The target is the PIN family toxin component of a toxin-antitoxin system from a Verrucomicrobiota bacterium.

Target sequence: MKRVVCDTNVILSGMLWNGAPRQVLARIEQGKHNLFTSRVLLEELDRVLRYSKFITIFGKAGLGRRDVLRWMVRNSTIVMAKPLDRPVVLADPSDDCVLACAVSASAEAVVSGDKHLLAIHSFRGIPILTTGRFLAVR

Starting minibinder: MKTNEELIEEIKEIQRSVLKNIEALIEQYKNNGFSAEEAAEDIEFLLDLFADFVEELLKEIEENEKQ

Structure prediction before any mutation:
């Protein structure tokens, strides 16, 4: 799976802690996958990074909001994402932005820990996988 | 602690990444029927991020020079 989109929590968890999200980010840094994002997803990441709990958690890790955003700019390609023509994830409209980015990027996988996205299983032929399932695919 | 030479190289690396993404946005504009306003909005966002990153790194260089 060469072309991938990750949700915000995969990025945050991979930057903070050891585990499967960290391994996904490491594969991206190694050039094994092309990570795609959009302006809207980067704006969501920036907004979430400004929450007091994340400022505290990242501060304890010696990281700031800008370190995460720099990693994204360095390690991803930005696509101009067209909004979906209909809402898909009614419980969390921000999840629709992940799907819109994946469609516009012609992604081969969406990597997510979000139960609402995972419950879809696939969208327009694009599988939605946990980090563990993604790492198991050859 | 990063040296000033390392900080400057980091700025240059970020610049290359930003330019690569701007080129990708321009190609998408050409190929996919987006408006000039849509492409400019995404490019402006990247340039704002770049300015923010550079400001932070230049402040680190200033802090190193106080030592």
């Amino acid at each position: 799976m060469k072309r991938v989109v990750c949700d915000t929590n995969v990025i945050l968890s991979g930057m903070l802690w050891n585990g499967a999200p960290r391994q996904v980010l490491a594969r991206i840094e190694q050039g094994k996958h092309n990570l795609f994002t959009s302006r809207v997803l980067l704006e969501e990441l920036d907004r979430v990074l400004r929450y007091s709990k994340f400022i505290t958690i990242f501060g304890k890790a010696g990281l700031g909001r800008r370190d995460v955003l720099r990693w994204m700019v360095r390690n991803s390609t930005i696509v101009m994402a067209k909004p979906l023509d209909r809402p898909v994830v009614l419980a969390d409209p921000s999840d629709d932005c992940v799907l819109a980015c994946a469609v516009s990027a012609s992604a081969e996988a969406v990597v997510s820990g979000d139960k609402h996205l995972l419950a879809i299983h696939s969208f327009r032929g694009i599988p939605i996988l946990t980090t563990g399932r993604f790492l198991a695919v050859r | 602690m990063k040296t000033n030479e390392e900080l400057i190289e980091e700025i240059k690396e970020i610049q290359r990444s930003v330019l690569k993404n701007i080129e990708a946005l321009i190609e998408q504009y050409k190929n996919n029927g987006f408006s000039a306003e849509e492409a400019a909005e995404d490019i402006e966002f990247l340039l704002d991020l770049f300015a923010d990153f550079v400001e932070e790194l230049l402040k680190e260089i200033e802090e190193n020079e106080k030592q």

Every structure and binding outcome here comes from prediction, and none from measurement.

## Variant 1

The helix 2 swaps p.Phe45Asp, p.Asp52Gln and p.Phe53Tyr are disfavored relative to the starting design, our reference. Phe45 lies against the target's Arg39, Leu42 and Glu43, whereas Asp45 reaches only Arg39. Gln52 gives up salt bridges to the target's Arg65 and Arg66, and Tyr53 trades Val73 contact for backbone hydrogen bonds. The binder shifts, making blame hard to assign.

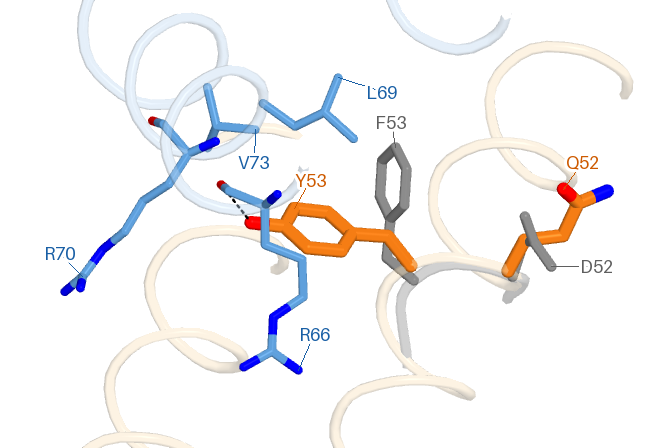
The p.Phe53Tyr and p.Asp52Gln swaps near target Arg66, Leu69, Arg70 and Val73, with the old binder overlaid on the new pose, old side chains gray, new ones orange and target residues blue. Here and below, any dashes link polar atoms that lie close in one sampled model; the text counts only contacts that most of the models share.

## Variant 2

Pairing p.Phe53Glu with p.Glu56Tyr is predicted to be strongly deleterious. Glu53 forms salt bridges with the target's Arg66 and Arg70, but abandons the ring's contacts with Leu69 and Val73. Tyr56 loses the bridge to Arg70, and the binder's Asp52 lets go of target Arg65. The new charge pairs apparently cannot cover these losses.

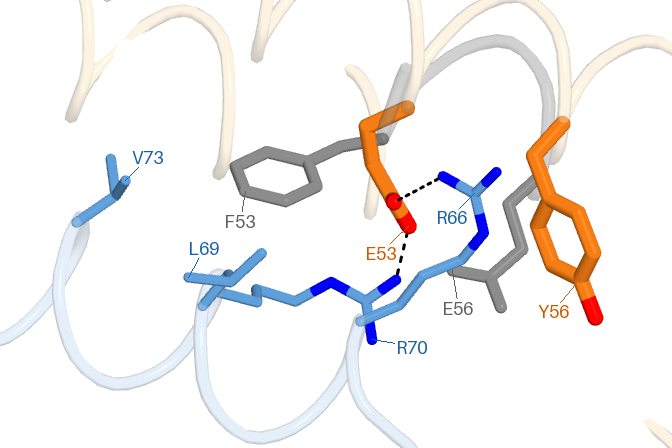
The p.Phe53Glu and p.Glu56Tyr swaps beside target Arg66, Leu69, Arg70 and Val73.

## Variant 3

Together, p.Ala39Met, p.Glu41Trp and p.Asp52Gln in helix 2 are predicted to be neutral. Met39 touches the target's Met80, as alanine does. Trp41 and Gln52 give up salt bridges but stay against target Arg39 and Arg66, respectively, with Gln52 forming a hydrogen bond. Those bridges may be dispensable, or larger side chains may compensate.

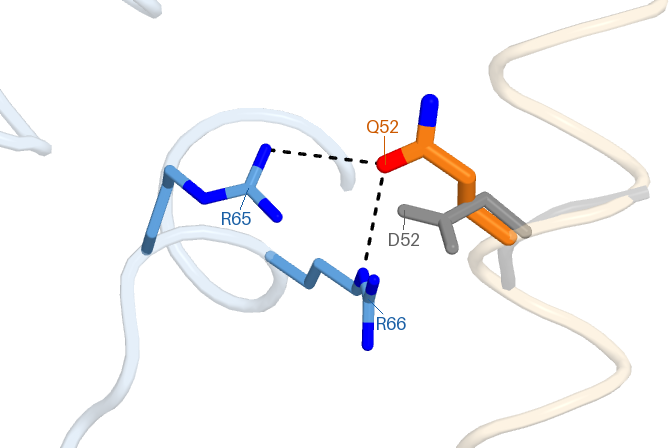
The p.Asp52Gln swap beside target Arg65 and Arg66.

## Variant 4

With p.Phe53Tyr and p.Glu56Tyr, we expect a weaker binder. Tyr53 hydrogen-bonds to the target's Arg70 but leaves Leu69 and Val73, a greasy patch that probably suits phenylalanine better. Tyr56 again keeps contact with target Arg66 while losing the Arg70 salt bridge.

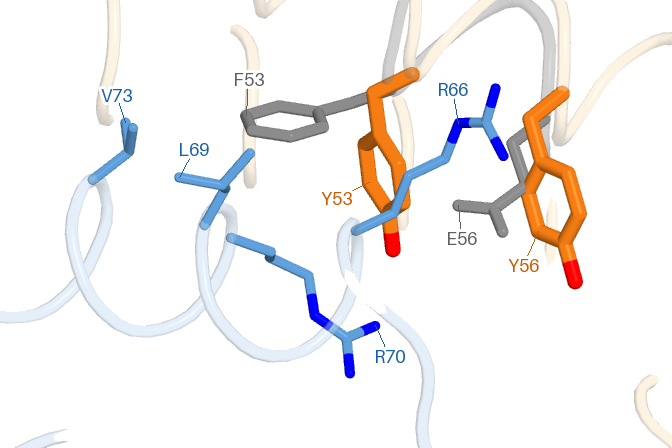
The p.Phe53Tyr and p.Glu56Tyr swaps beside target Arg66, Leu69, Arg70 and Val73.

## Variant 5

Combining p.Phe34Tyr, p.Phe53Asp and p.Val54Ile leaves the prediction essentially unchanged. Asp53 exchanges hydrophobic contacts for a salt bridge to the target's Arg70, while position 54 makes no lasting contact either way. Tyr34, in the binder's loop, adds a hydrogen bond to the backbone of target Met80. The binder's Lys20 also finds the target backbone at Val73, Arg74 and Ser76, so these gains may offset the missing ring.

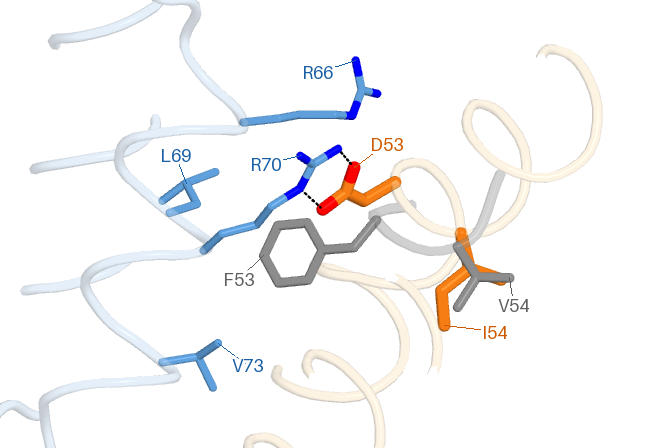
The p.Phe53Asp and p.Val54Ile swaps near target Arg66, Leu69, Arg70 and Val73.

## Variant 6

The calculation is indifferent to p.Ser17Val with p.Leu46Met. In helix 1, Val17 meets the target's Val73 and Arg74 just as serine does. Opposite it in helix 2, Met46 keeps target Ile78 and adds Val73, while the binder's Asn21 loses its hydrogen bond to target Ser76. The exchange looks roughly even.

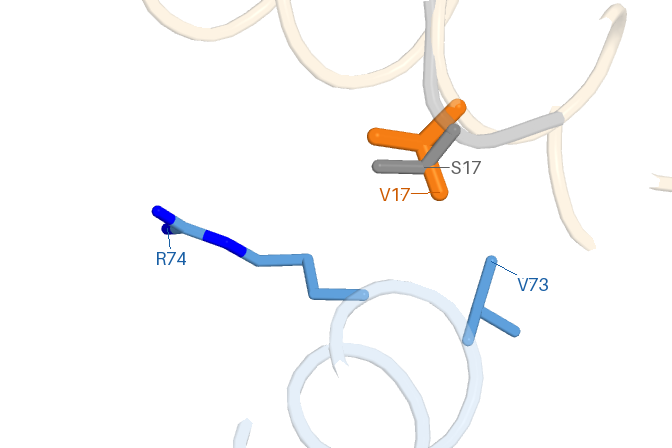
The p.Ser17Val swap beside target Val73 and Arg74.

## Variant 7

The pair p.Asp42Gln and p.Asp52Ile is predicted to be deleterious. Both helix 2 replacements still touch the target, but their salt bridges to its Arg39, Arg65 and Arg66 disappear, as does the one from the binder's Glu41. Removing both acids probably costs too much on such an arginine-rich surface.

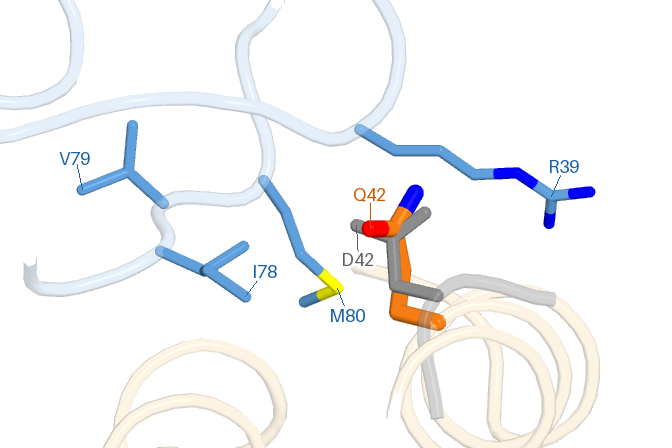
The p.Asp42Gln swap near target Arg39, Ile78, Val79 and Met80.

## Variant 8

The calculation favors p.Ser17Ala with p.Phe45His, and this becomes the reference. Each keeps its predecessor's target partners: Val73 and Arg74 for Ala17, and Arg39, Leu42 and Glu43 for His45. Alanine is a good helix former, and a polar ring may suit that partly charged patch. The binder's Ile14 and Leu46 also gain contact with target Arg74 and Val73, respectively, although neither swap can be credited alone.

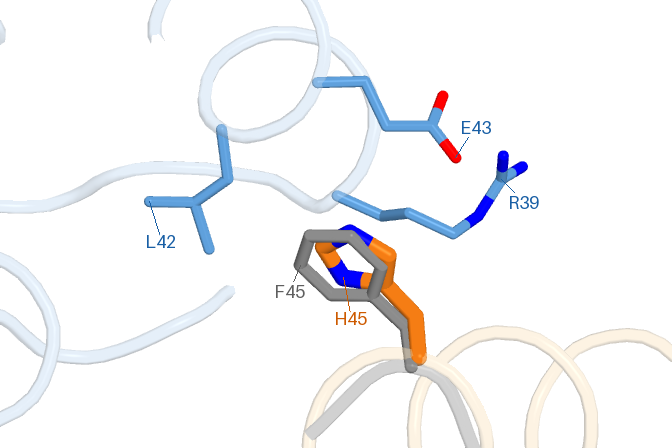
The p.Phe45His swap beside target Arg39, Leu42 and Glu43.

## Variant 9

Adding p.Asn21Gln and p.Phe34Tyr is expected to weaken binding. Gln21, in helix 1, retains asparagine's hydrogen bonds to the target backbone at Ser76 and Ile78 and adds one at Val73. Tyr34 again bonds to the backbone of target Met80. These contacts look like gains and do not explain the result.

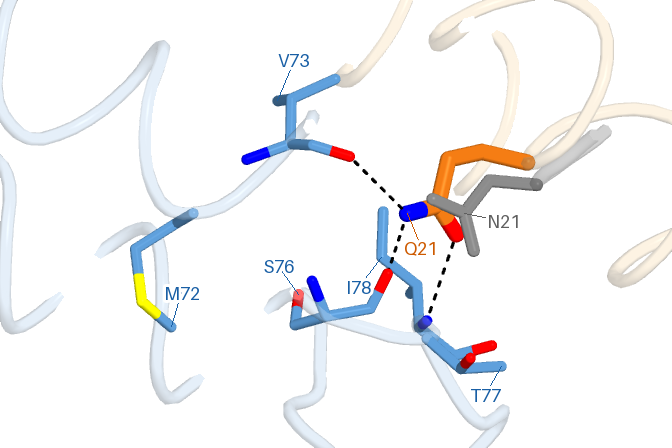
The p.Asn21Gln swap near target Met72, Val73, Ser76, Thr77 and Ile78.

## Variant 10

The helix 1 swaps p.Glu10Ser and p.Ala24Pro are heavily disfavored. Ser10 replaces a salt bridge to the target's Arg70 with a hydrogen bond, and Pro24 loses alanine's marginal contact with target Thr77. Proline lacks the amide hydrogen a helix needs, which may explain why the binder repositions and its Ile14 leaves target Arg70 and Arg74.

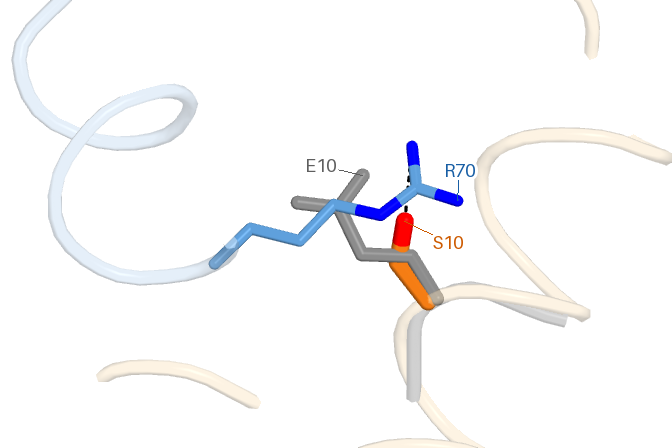
The p.Glu10Ser swap beside target Arg70, with the old binder overlaid on the new pose.

## Variant 11

A much weaker binder is expected from p.Ala24His with p.His45Glu. His24 makes fuller contact with the target's Thr77. Glu45, however, leaves target Leu42 and puts a negative charge near target Glu43. Repulsion is a plausible cause, consistent with the earlier Asp45 variant.

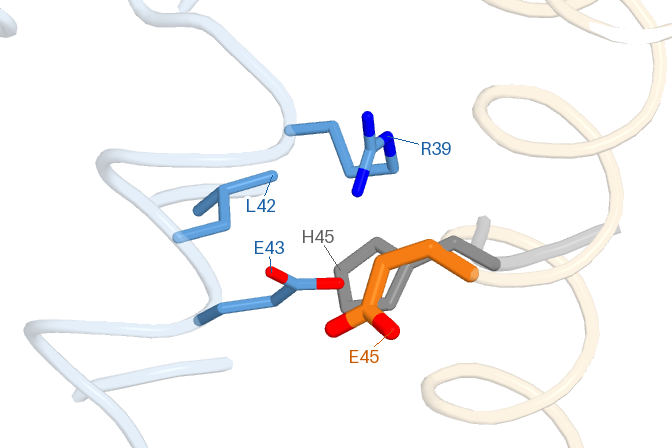
The p.His45Glu swap beside target Arg39, Leu42 and Glu43.

## Variant 12

The combination p.Glu13Phe, p.Leu25Ile and p.Asp42Ala is strongly disfavored by the calculation. Phe13, in helix 1, rests against the target's Arg74 without glutamate's salt bridge, and Ala42 loses target Arg39 altogether. Ile25 only grazes target Ile78 and Met80, which leucine's shape seems to fit better. Any of these losses could contribute.

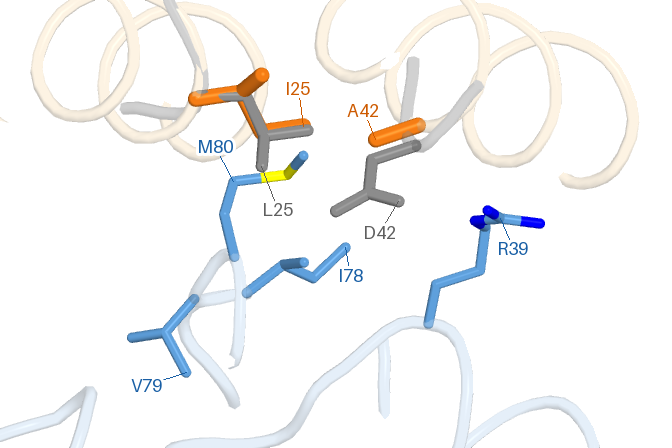
The p.Leu25Ile and p.Asp42Ala swaps near target Arg39, Ile78, Val79 and Met80.

## Variant 13

Introducing p.Phe53Tyr and p.Glu56Lys is predicted to be severely deleterious. The binder cannot be placed reliably, so its new contacts are unknown. In the reference, Glu56 pairs with the target's Arg66 and Arg70, and a lysine there would plausibly be repelled.

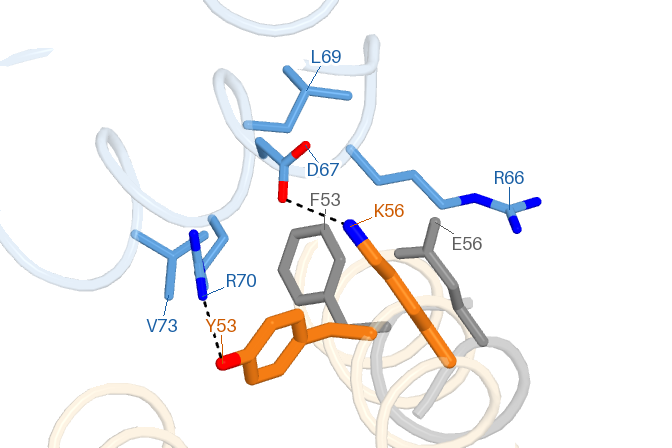
The p.Phe53Tyr and p.Glu56Lys swaps in an uncertain model, with target Arg66, Asp67, Leu69, Arg70 and Val73.

## Variant 14

With p.Phe34Leu and p.Leu57Gln, predicted binding weakens. The loop's phenylalanine spans the target's Met80 and Lys82, whereas leucine reaches only Met80. Position 57 in helix 2 just brushes target Arg70 either way, so the lost ring is the more visible explanation.

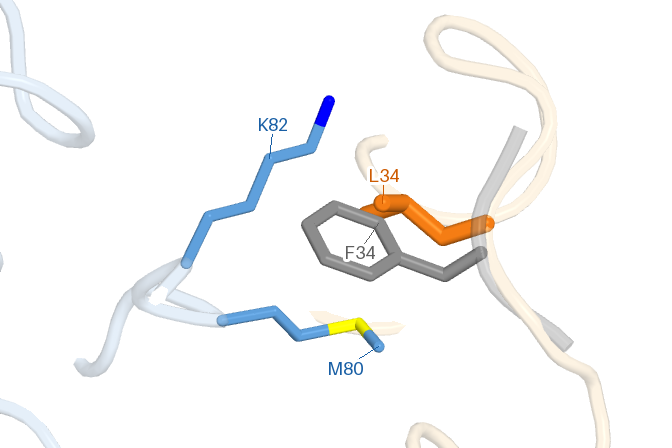
The p.Phe34Leu swap beside target Met80 and Lys82.

## Variant 15

The calculation strongly disfavors p.Leu25Ala, p.Glu41Asp and p.Phe53Tyr together. Ala25 no longer reaches the target's Ile78, and Asp41 keeps its charge but loses target Arg39, perhaps because it is too short. Tyr53 again leaves target Val73, and the binder settles into a different position.

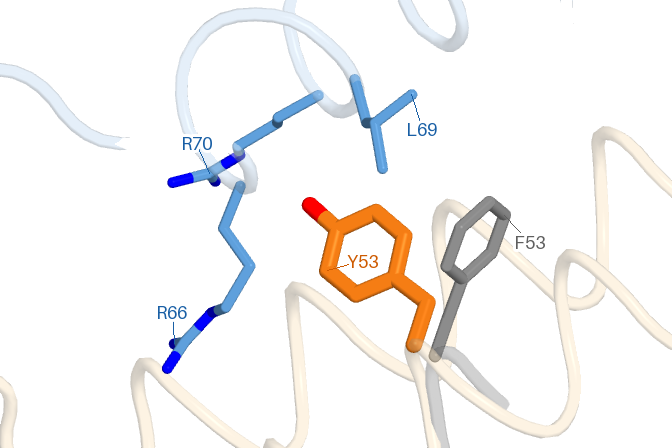
The p.Phe53Tyr swap beside target Arg66, Leu69 and Arg70, with the old binder overlaid on the new pose.

## Variant 16

A variant carrying p.Leu25Phe, p.Asp42Asn and p.Glu56Lys is expected to be a weaker binder. Phe25 preserves contact with the target's Ile78 and Met80. Asn42 cannot form aspartate's salt bridge to target Arg39, and Lys56 puts a positive side chain against target Arg66. The charge changes are the likelier cause.

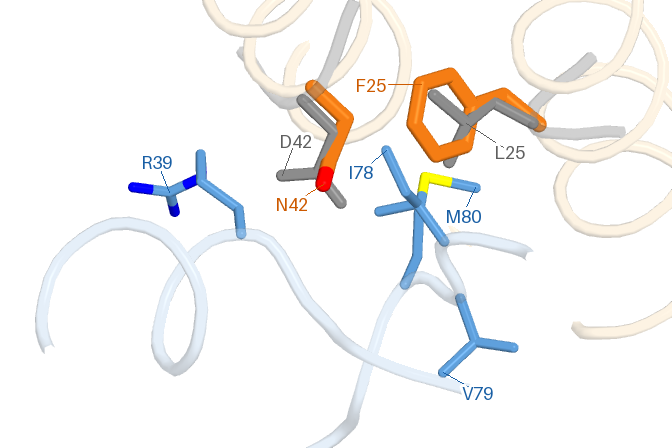
The p.Leu25Phe and p.Asp42Asn swaps near target Arg39, Ile78, Val79 and Met80.

## Variant 17

The helix 2 pair p.Leu49Phe and p.Glu56Trp is predicted to be highly deleterious. Phe49 engages the target's Leu69 and Val73 more fully than leucine, but the binder's Phe53 loses Val73, suggesting that the rings compete. Trp56 lies against target Arg66, without glutamate's salt bridges.

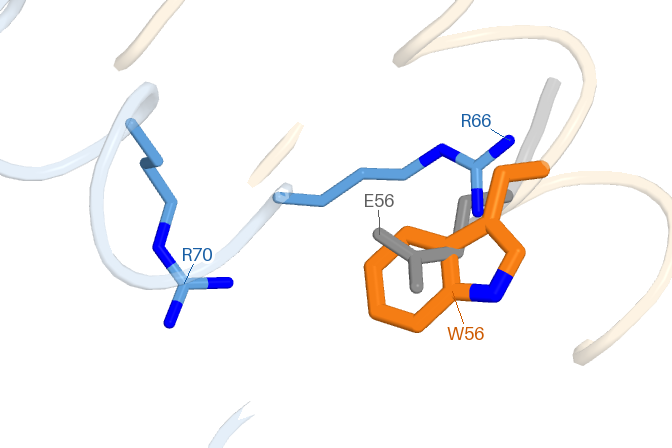
The p.Glu56Trp swap beside target Arg66 and Arg70.

## Variant 18

Together, p.Glu13Ile and p.His45Gln are disfavored. Ile13 touches the target's Arg74 in place of a salt bridge, and the binder's Glu10 loses its bridge to target Arg70. Gln45 hydrogen-bonds to the backbone of target Arg39 but loses Glu43, so a ring may cover this patch better.

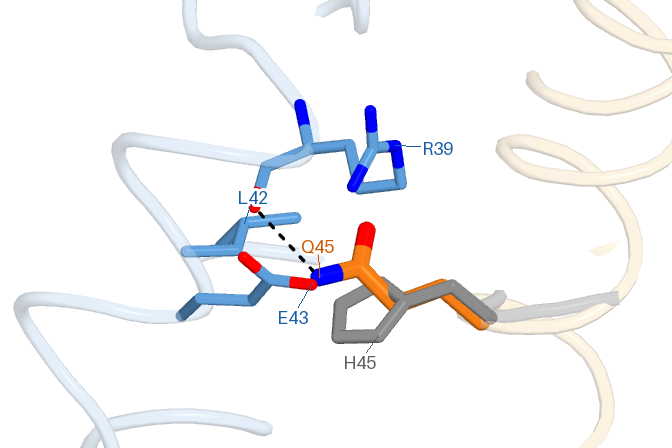
The p.His45Gln swap beside target Arg39, Leu42 and Glu43.

## Variant 19

The set p.Glu13Leu, p.Ala39Leu and p.Glu56Ala is predicted to be beneficial and becomes the reference. Leu13 gives up the salt bridge but lies against the target's Arg74, while Leu39 offers target Met80 a larger hydrophobic partner. Ala56 loses its bridges to target Arg66 and Arg70 and hardly meets the surface. The gain may come from leucine packing and good helix propensity, but the contacts do not single out a cause.

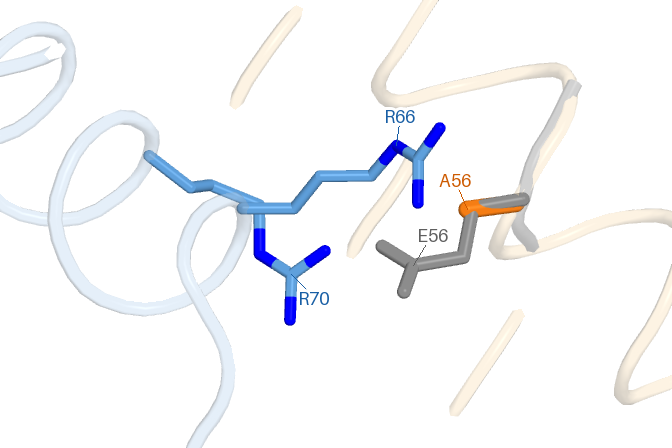
The p.Glu56Ala swap beside target Arg66 and Arg70.

## What this target wants

The best design overall is variant 19, which carries p.Glu13Leu, p.Ser17Ala, p.Ala39Leu, p.Phe45His and p.Glu56Ala. It has a confidently modelled interface and is expected to be a much stronger binder than the start.

Final sequence: MKTNEELIEEIKLIQRAVLKNIEALIEQYKNNGFSAEELAEDIEHLLDLFADFVEALLKEIEENEKQ

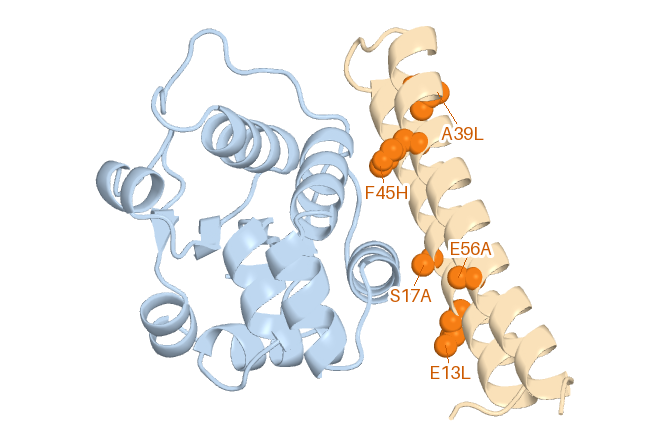
The final complex, with the target pale blue, the binder pale orange and side chains that differ from the start as orange spheres.

The predictions favor a hydrophobic center flanked by selected acids, although every swap was tested in combination. The binder's Ile14, Leu46 and Phe53 gather around the target's Val73, with Leu13 and a small Ala17 against target Arg74. Along the target loop from Ser76 to Lys82, the binder's Asn21 and Gln28 supply backbone hydrogen bonds, while Leu25, Phe34 and Leu39 provide nonpolar contact.

Around that center, the favored design keeps Glu10 for the target's Arg70, Glu41 and Asp42 for its Arg39, and Asp52 for its Arg65 and Arg66. Every variant that replaces Asp42 is disfavored, whereas the acids at binder positions 13 and 56 can go, given suitable replacements. Binder position 45 appears to want an uncharged ring, with histidine in the best design.

The calculations argue against an acid at binder position 45, proline within helix 1, tyrosine at 53, and lysine or a bulky aromatic at 56. They also caution against shortening Leu25 or Glu41, and against assuming that an extra hydrogen bond or salt bridge will improve a design.